The target is CsbD, a general stress protein from Flavobacteriaceae.

Target sequence: MEKSNNPQRSQSNTGLENKWDNIKTSYRQKYPNLTEEDVQFREGEFDDMTQRVAERTNRNRDEVRNEIQNWDDNAYEEE

The starting template, a minibinder: SNLIPRERRRNERRVARRKAFLDLLISDIEAGTMSPKQRRNQINIGKRKAKRWLAKALTEEQKEIFRGHLATLEEIAAQ

Modelled complex:
């Protein structure tokens, strides 16, 4: 079943937003220059937050979203 | 503990990272920059992680770490 490939600007982020709330403190341990304010977002502004994080870490937004999607606290902590 | 040295070192690193997570989270909550909704959300996340990590902790020393975090988060929640 082929669907439209027209990605939404904000996209449906509910699961990713919840994941971010659980991992953002671990994420700041990996990128210590991020402040508590850098990792907060208002309703509907998750993508704006990921762009800000990308700027602060010299990465692009897609890299940040992918890292968040694939973040596994257990694997990160077991290194 | 019945762990071989490699596993013990890995467990110790894991506990240290979890402690650092809760230390940073509590510091951010106490900084007072969060909205009331975000403050409640982050307190609840911290309490859940502290309870889980207390249950997983292998030594009494490790358990005392996470008991301390849980008590602090309960006190903060009551303010």
């Amino acid at each position: 079943m082929e669907k439209s490939n027209n990605p939404q600007r904000s996209q449906s982020n509910t699961g990713l937003e919840n994941k971010w709330d659980n991992i953002k403190t671990s994420y700041r341990q990996k990128y210590p220059n991020l402040t508590e304010e850098d990792v907060q977002f208002r309703e509907g502004e998750f993508d704006d937050m990921t762009q800000r994080v990308a700027e602060r870490t010299n990465r692009n937004r897609d890299e940040v979203r992918n890292e968040i999607q694939n973040w596994d606290d257990n694997a990160y902590e077991e290194e | 503990s019945n762990l071989i040295p490699r596993e013990r070192r890995r467990n110790e690193r894991r506990v240290a990272r979890r402690k650092a997570f809760l230390d940073l989270l509590i510091s951010d909550i106490e900084a007072g920059t969060m909205s009331p909704k975000q403050r409640r959300n982050q307190i609840n996340i911290g309490k859940r992680k502290a309870k889980r990590w207390l249950a997983k902790a292998l030594t009494e020393e490790q358990k005392e770490i996470f008991r301390g975090h849980l008590a602090t988060l309960e006190e903060i929640a009551a303010q």

The structures described here, and every verdict of better or worse, come from computer predictions and not from binding measurements.

The first variant carried the mutation I45Q, in helix 2 of the binder. It was predicted to leave binding essentially unchanged, so the template stayed as it was. I45 had only grazed the target's D21 and N22, whereas Q45 lay against N22. Both side chains are long enough to reach this edge of the target, which may be why exchanging a greasy one for a polar one mattered so little.

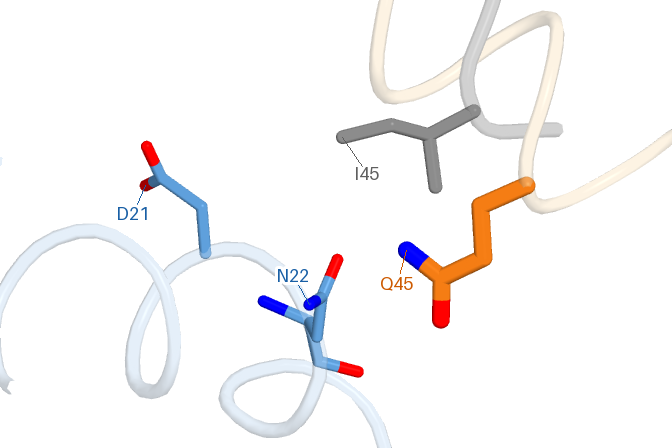
Close-up of I45Q, with the old side chain in gray, the new one in orange and the target's D21 and N22 in blue. These views use one predicted model apiece and draw its polar contacts as dashes; a bond that most other predictions lack is treated as absent in the text.

Next came a variant with two mutations in helix 2, Q38R and N41Q. Together they were predicted to improve binding, and this variant became the template. Q38 and N41 had made only marginal contact with the target. R38 formed a salt bridge with the target's D21 and hydrogen bonds to Q40 and to the backbone of F41, although it also sat near the like-charged K24. Q41, one carbon longer than N41, packed against D21. A positive charge beside an acidic residue is a plausible source of the gain, but the two mutations were not tested apart.

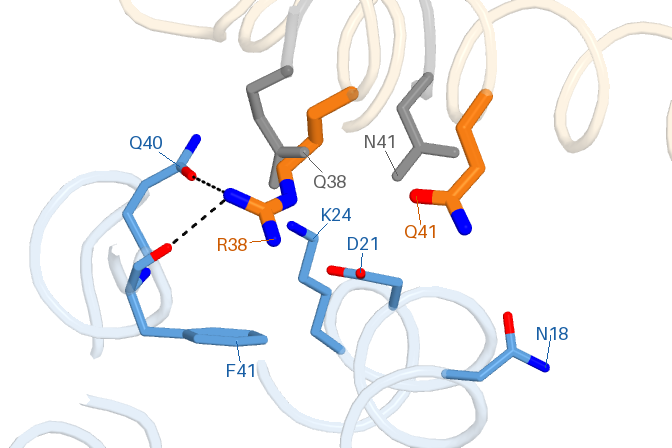
Close-up of Q38R and N41Q with the target's N18, D21, K24, Q40 and F41.

T33K changed a residue in the loop between the binder's two helices. The variant was predicted to bind about as well as the template, which was kept. T33 had hydrogen-bonded to the target's E36; K33 instead made a salt bridge with the neighboring E37. One polar contact replaced another, which probably accounts for the even result.

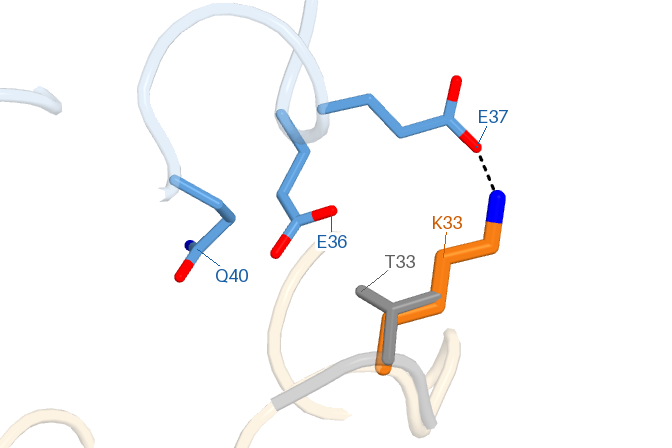
Close-up of T33K with the target's E36, E37 and Q40.

The mutation R52K, in helix 2, exchanged one positively charged side chain for another. It was predicted to improve binding, and the variant became the new template. The contact at the site does not explain this, since R52 and K52 both formed a salt bridge with the target's E77. Differences did appear elsewhere: the side chain of the binder's R17 now hydrogen-bonded to the backbone of the target's Y76, and the binder's R38 packed against D21 and F41. Whether these shifts produced the gain is uncertain.

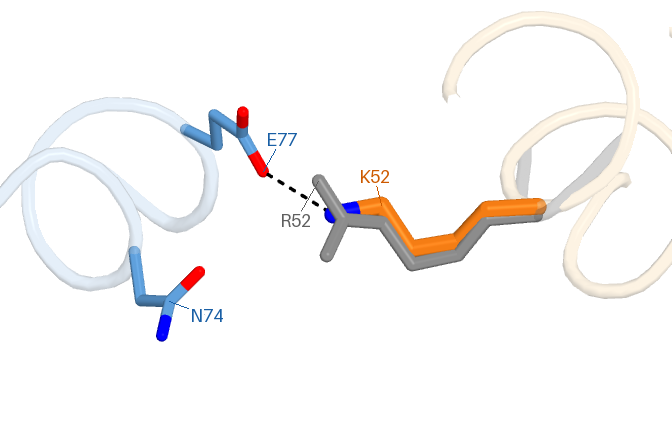
Close-up of R52K with the target's N74 and E77.

In helix 1, R17H was predicted to impair binding severely, and the template was retained. The side chain of R17 had hydrogen-bonded to the backbone of the target's Y76, packed on that tyrosine and formed a salt bridge with E79. H17 kept only the hydrogen bond from its own backbone to the target's Q29. The salt bridge between the binder's K56 and the target's E78 disappeared as well. Histidine is shorter than arginine and largely uncharged at neutral pH, so it was probably a poor substitute beside an acidic residue.

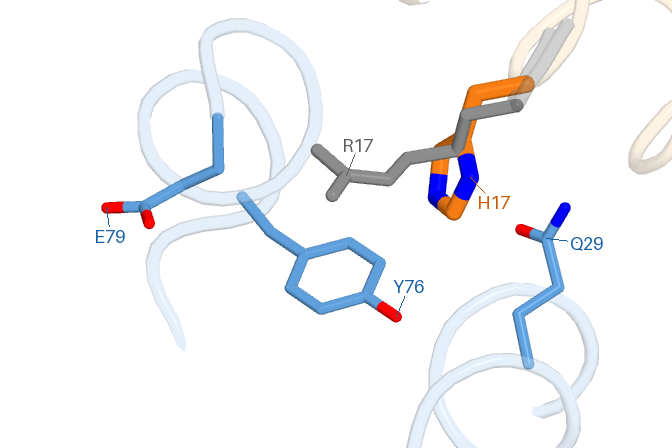
Close-up of R17H with the target's Q29, Y76 and E79.

D28W placed a large aromatic side chain near the end of helix 1. Binding was predicted to suffer greatly, and the template did not change. D28 had formed a salt bridge with the target's R28 and packed on E36. For W28 the prediction gave no reliable placement, so its contacts cannot be read. Tryptophan carries no negative charge to pair with R28, and that loss likely contributed.

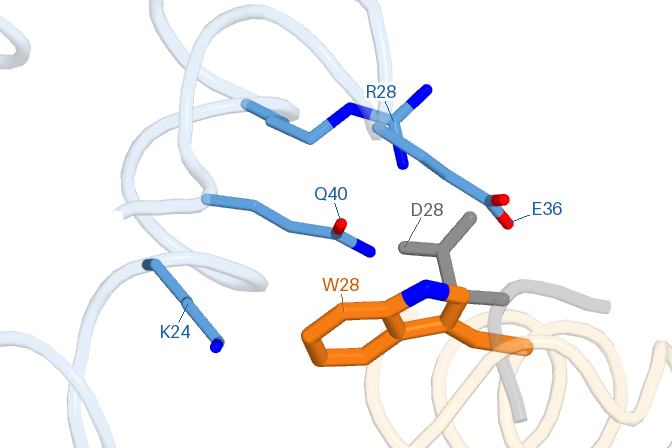
Close-up of D28W with the target's K24, R28, E36 and Q40.

Another variant combined R10K, in helix 1, with K52R, which restored the arginine that helix 2 had carried at the start. The pair was predicted to impair binding, and the template was kept. Neither R10 nor K10 had a stable contact with the target, and K52 and R52 both made the salt bridge with the target's E77. The contacts therefore do not explain the loss. It agrees with the earlier preference for lysine at position 52, but R10K may have played a part.

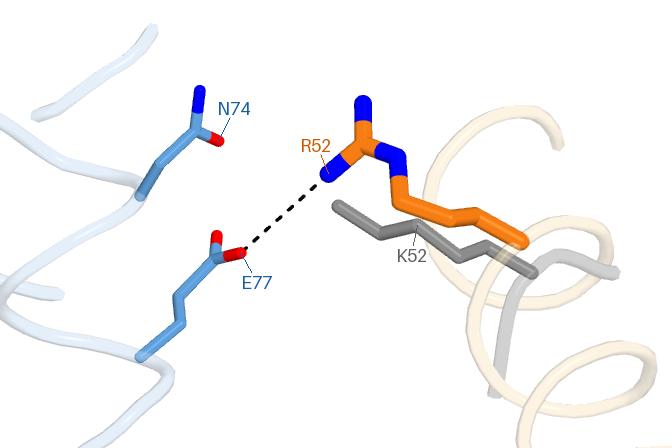
Close-up of K52R with the target's N74 and E77.

Q42M replaced a polar residue of helix 2 with a greasy one. The variant was predicted to bind far less well, leaving the template in place. The side chain of Q42 had hydrogen-bonded to the backbone of the target's D21. M42 packed on K24 instead, and the binder's R17 lost its hydrogen bond to the backbone of Y76. Methionine's side chain cannot replace the hydrogen bond of glutamine, which is the likeliest local reason for the decline.

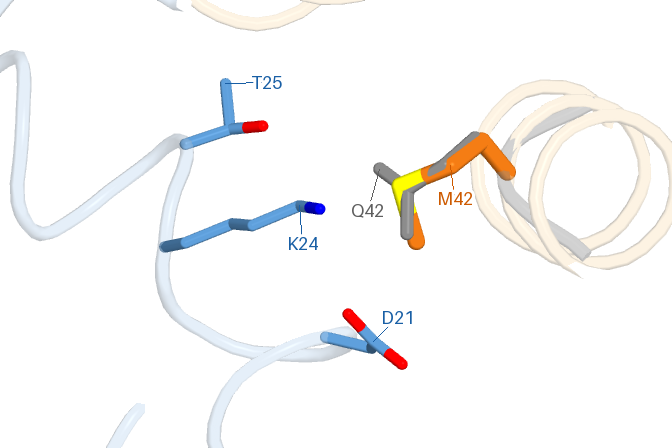
Close-up of Q42M with the target's D21, K24 and T25.

The mutations L24F, in helix 1, and R38N, in helix 2, were then tried together. Predicted binding fell sharply, and the template stood. L24 had packed on the target's T25 and R28, while R38 had paired with D21, packed on D21 and F41 and hydrogen-bonded to the backbone of F41. Neither new side chain could be placed with confidence. Asparagine is short and uncharged, so it could not have preserved the salt bridge to D21, but the share of the loss due to L24F is unknown.

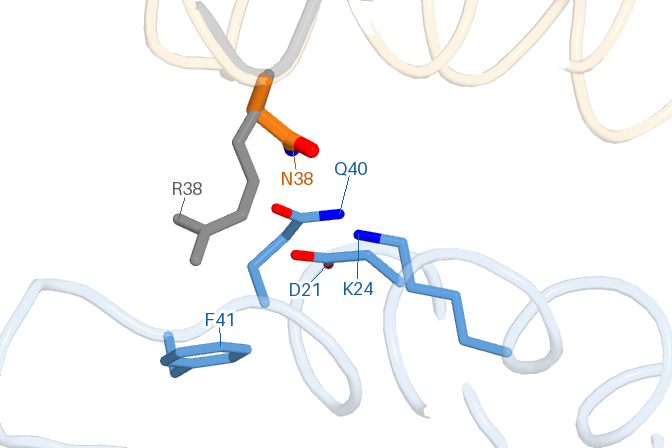
Close-up of R38N, the variant laid onto the earlier design's pose, with the target's D21, K24, Q40 and F41.

Two neighbors on helix 1 changed in the variant with F21Q and L24H. It was predicted to be much the weaker binder, and the template was not replaced. F21 had packed on the target's T25, S26 and Q29, and L24 on T25 and R28. The prediction offered no trustworthy position for Q21 or H24. Both mutations put polar groups where greasy ones had been, so lost hydrophobic packing is a reasonable explanation, though it cannot be assigned to either position.

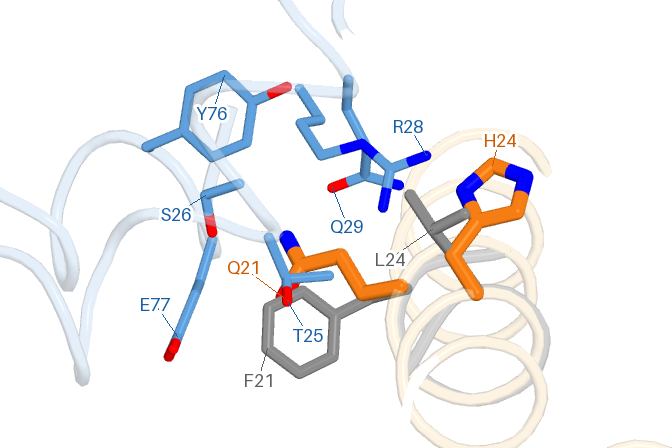
Close-up of F21Q and L24H, the variant laid onto the earlier design's pose, with the target's T25, S26, R28, Q29, Y76 and E77.

L24A and L25E also altered adjacent residues of helix 1. This variant, too, was predicted to impair binding badly, and the template remained. L24 had packed on the target's T25 and R28, whereas L25 had only skimmed T25. Neither A24 nor E25 had a dependable modelled position. Alanine offers much less surface for packing than leucine, which may have hurt, but the effect of the new charge at position 25 was not separated from it.

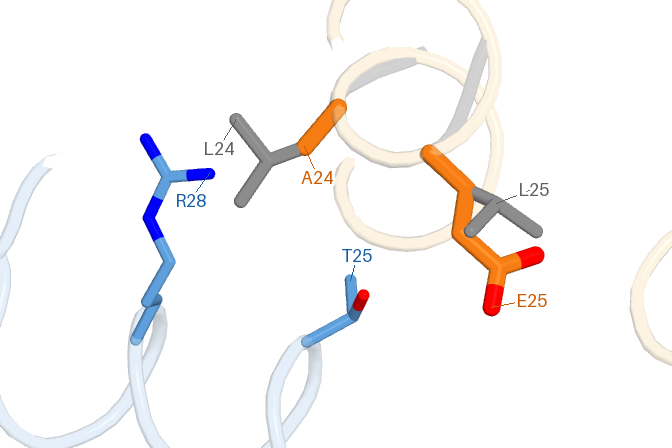
Close-up of L24A and L25E, the variant laid onto the earlier design's pose, with the target's T25 and R28.

R17F returned to the arginine of helix 1, this time with an aromatic replacement. It was predicted to impair binding, and the template was kept. F17 packed on the target's Q29 and Y76 and retained its backbone hydrogen bond to Q29. It lacked the side-chain hydrogen bond to the backbone of Y76 and the salt bridge with E79, and the binder's K56 again lost its partner, E78. Packing on the tyrosine evidently did not make up for the missing charge and polarity.

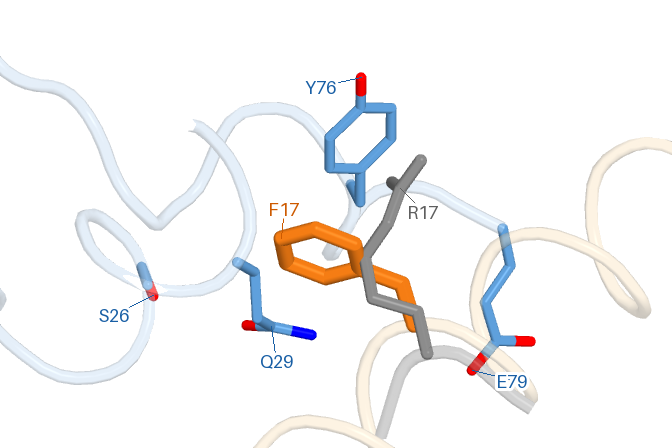
Close-up of R17F with the target's S26, Q29, Y76 and E79.

I45T put a small polar residue at a position of helix 2 already tested with glutamine. Here a large loss of binding was predicted, and the template was unchanged. I45 had packed on the target's N22, and T45 had no confidently predicted contacts. Since Q45 had been tolerated in an earlier template, polarity alone seems an unlikely cause; threonine's shorter reach fits both results better.

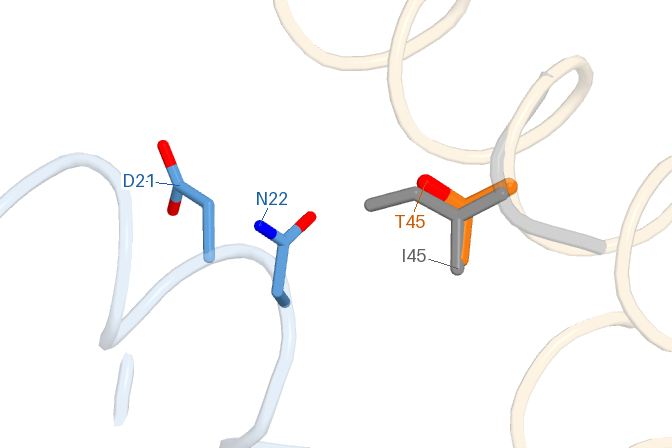
Close-up of I45T with the target's D21 and N22.

The next variant paired D28E, in helix 1, with M34L, in the loop. It was predicted to improve binding and became the template. D28 had bridged to the target's R28 and packed on E36. E28 formed salt bridges with both K24 and R28, hydrogen-bonded to T25, and packed on T25 and R28. M34 had brushed E36 and Q40, and L34 touched only Q40, lightly. The binder's Q42 also gained a hydrogen bond to K24. Glutamate keeps the negative charge on a longer side chain, which probably helped it meet two basic residues, although M34L was not tested separately.

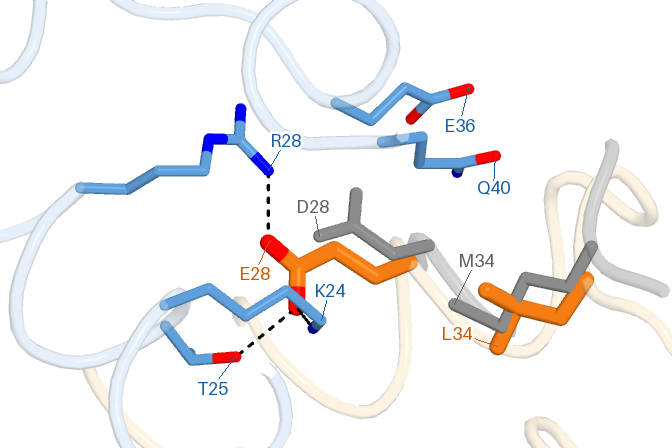
Close-up of D28E and M34L with the target's K24, T25, R28, E36 and Q40.

R17N, in helix 1, and K49M, in helix 2, each removed a positive charge. Together they were predicted to weaken binding drastically, so the template was retained. R17 had contacted the target's Q29, Y76 and E79, and K49 had formed salt bridges with D73 and E77. Neither replacement was placed reliably. Losing two positive charges opposite acidic residues is a likely cause, with the division between them unknown.

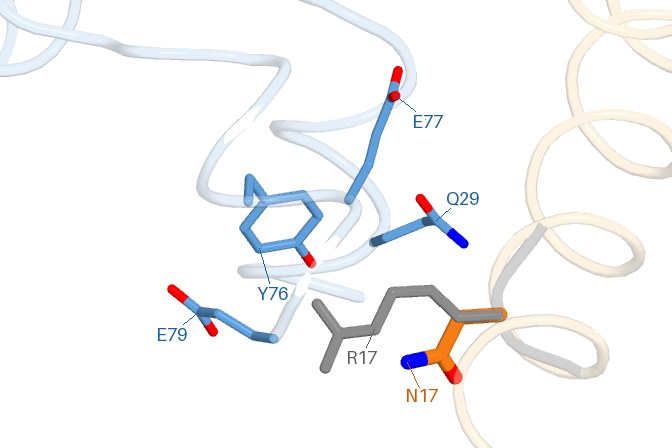
Close-up of R17N, the variant laid onto the earlier design's pose, with the target's Q29, Y76, E77 and E79.

T33H revisited the loop. Predicted binding was about level with the template, which was left as it was. T33 had hydrogen-bonded to the target's Q40; H33 hydrogen-bonded to E36 and packed on E36 and E37. As with K33, one set of modest polar contacts seems to have stood in for another.

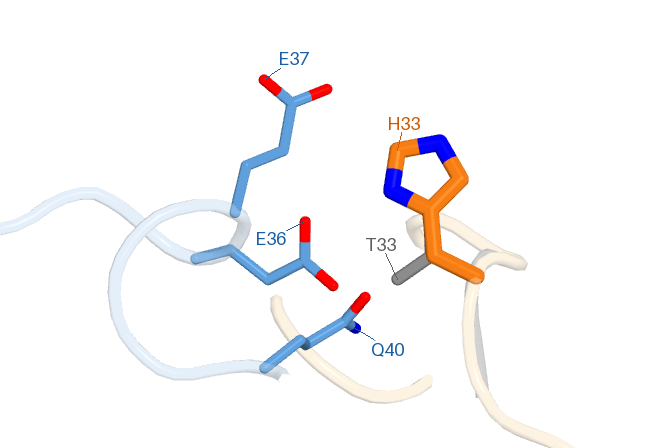
Close-up of T33H with the target's E36, E37 and Q40.

The best design was therefore the template carrying Q38R, N41Q, R52K, D28E and M34L, predicted to bind far better than the starting one.

Final sequence: SNLIPRERRRNERRVARRKAFLDLLISEIEAGTLSPKRRRQQINIGKRKAKKWLAKALTEEQKEIFRGHLATLEEIAAQ

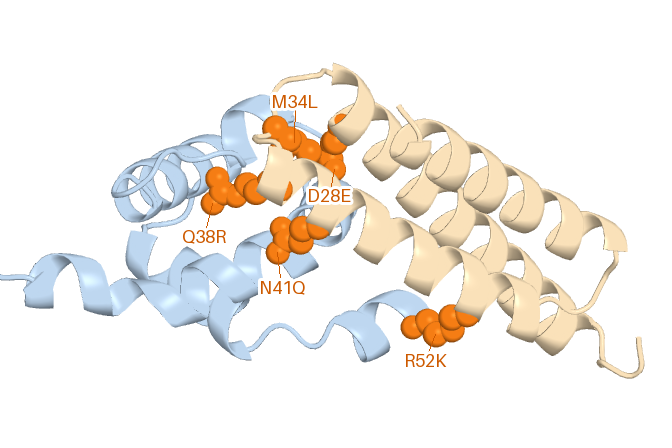
The whole final complex, with the target in pale blue, the binder in pale orange and the side chains that differ from the start as orange spheres.

For this target, the predictions favor a binder that matches charge on two fronts. Toward the target's acidic stretch from D73 to E79, they favor long, positive side chains. R17 is the best supported, since histidine and phenylalanine each did worse there alone, and asparagine did worse alongside K49M. R14, R18, K49, K52 and K56 also pair with acidic residues in this region, though most were never tested alone. At position 52, lysine was favored over arginine for reasons the contacts do not show.

Toward the target's basic K24 and R28, the predictions favor an acidic residue at position 28. Glutamate looked better than aspartate, with the reservation that M34L came with it, and tryptophan did badly. Near D21, R38 appears useful, though it was only ever changed in company.

Between these charged areas, F21 and L24 supply greasy packing on T25 and its neighbors. Every variant that altered L24 fared much worse, but always with a second mutation. Position 42 calls for a side chain that can hydrogen-bond, as glutamine does, and position 45 for one long enough to reach N22. Position 33 is tolerant: threonine, lysine and histidine performed alike. What the predictions advise against is removing positive charge opposite the acidic stretch, giving up the negative charge at position 28, or shortening the side chain at position 45.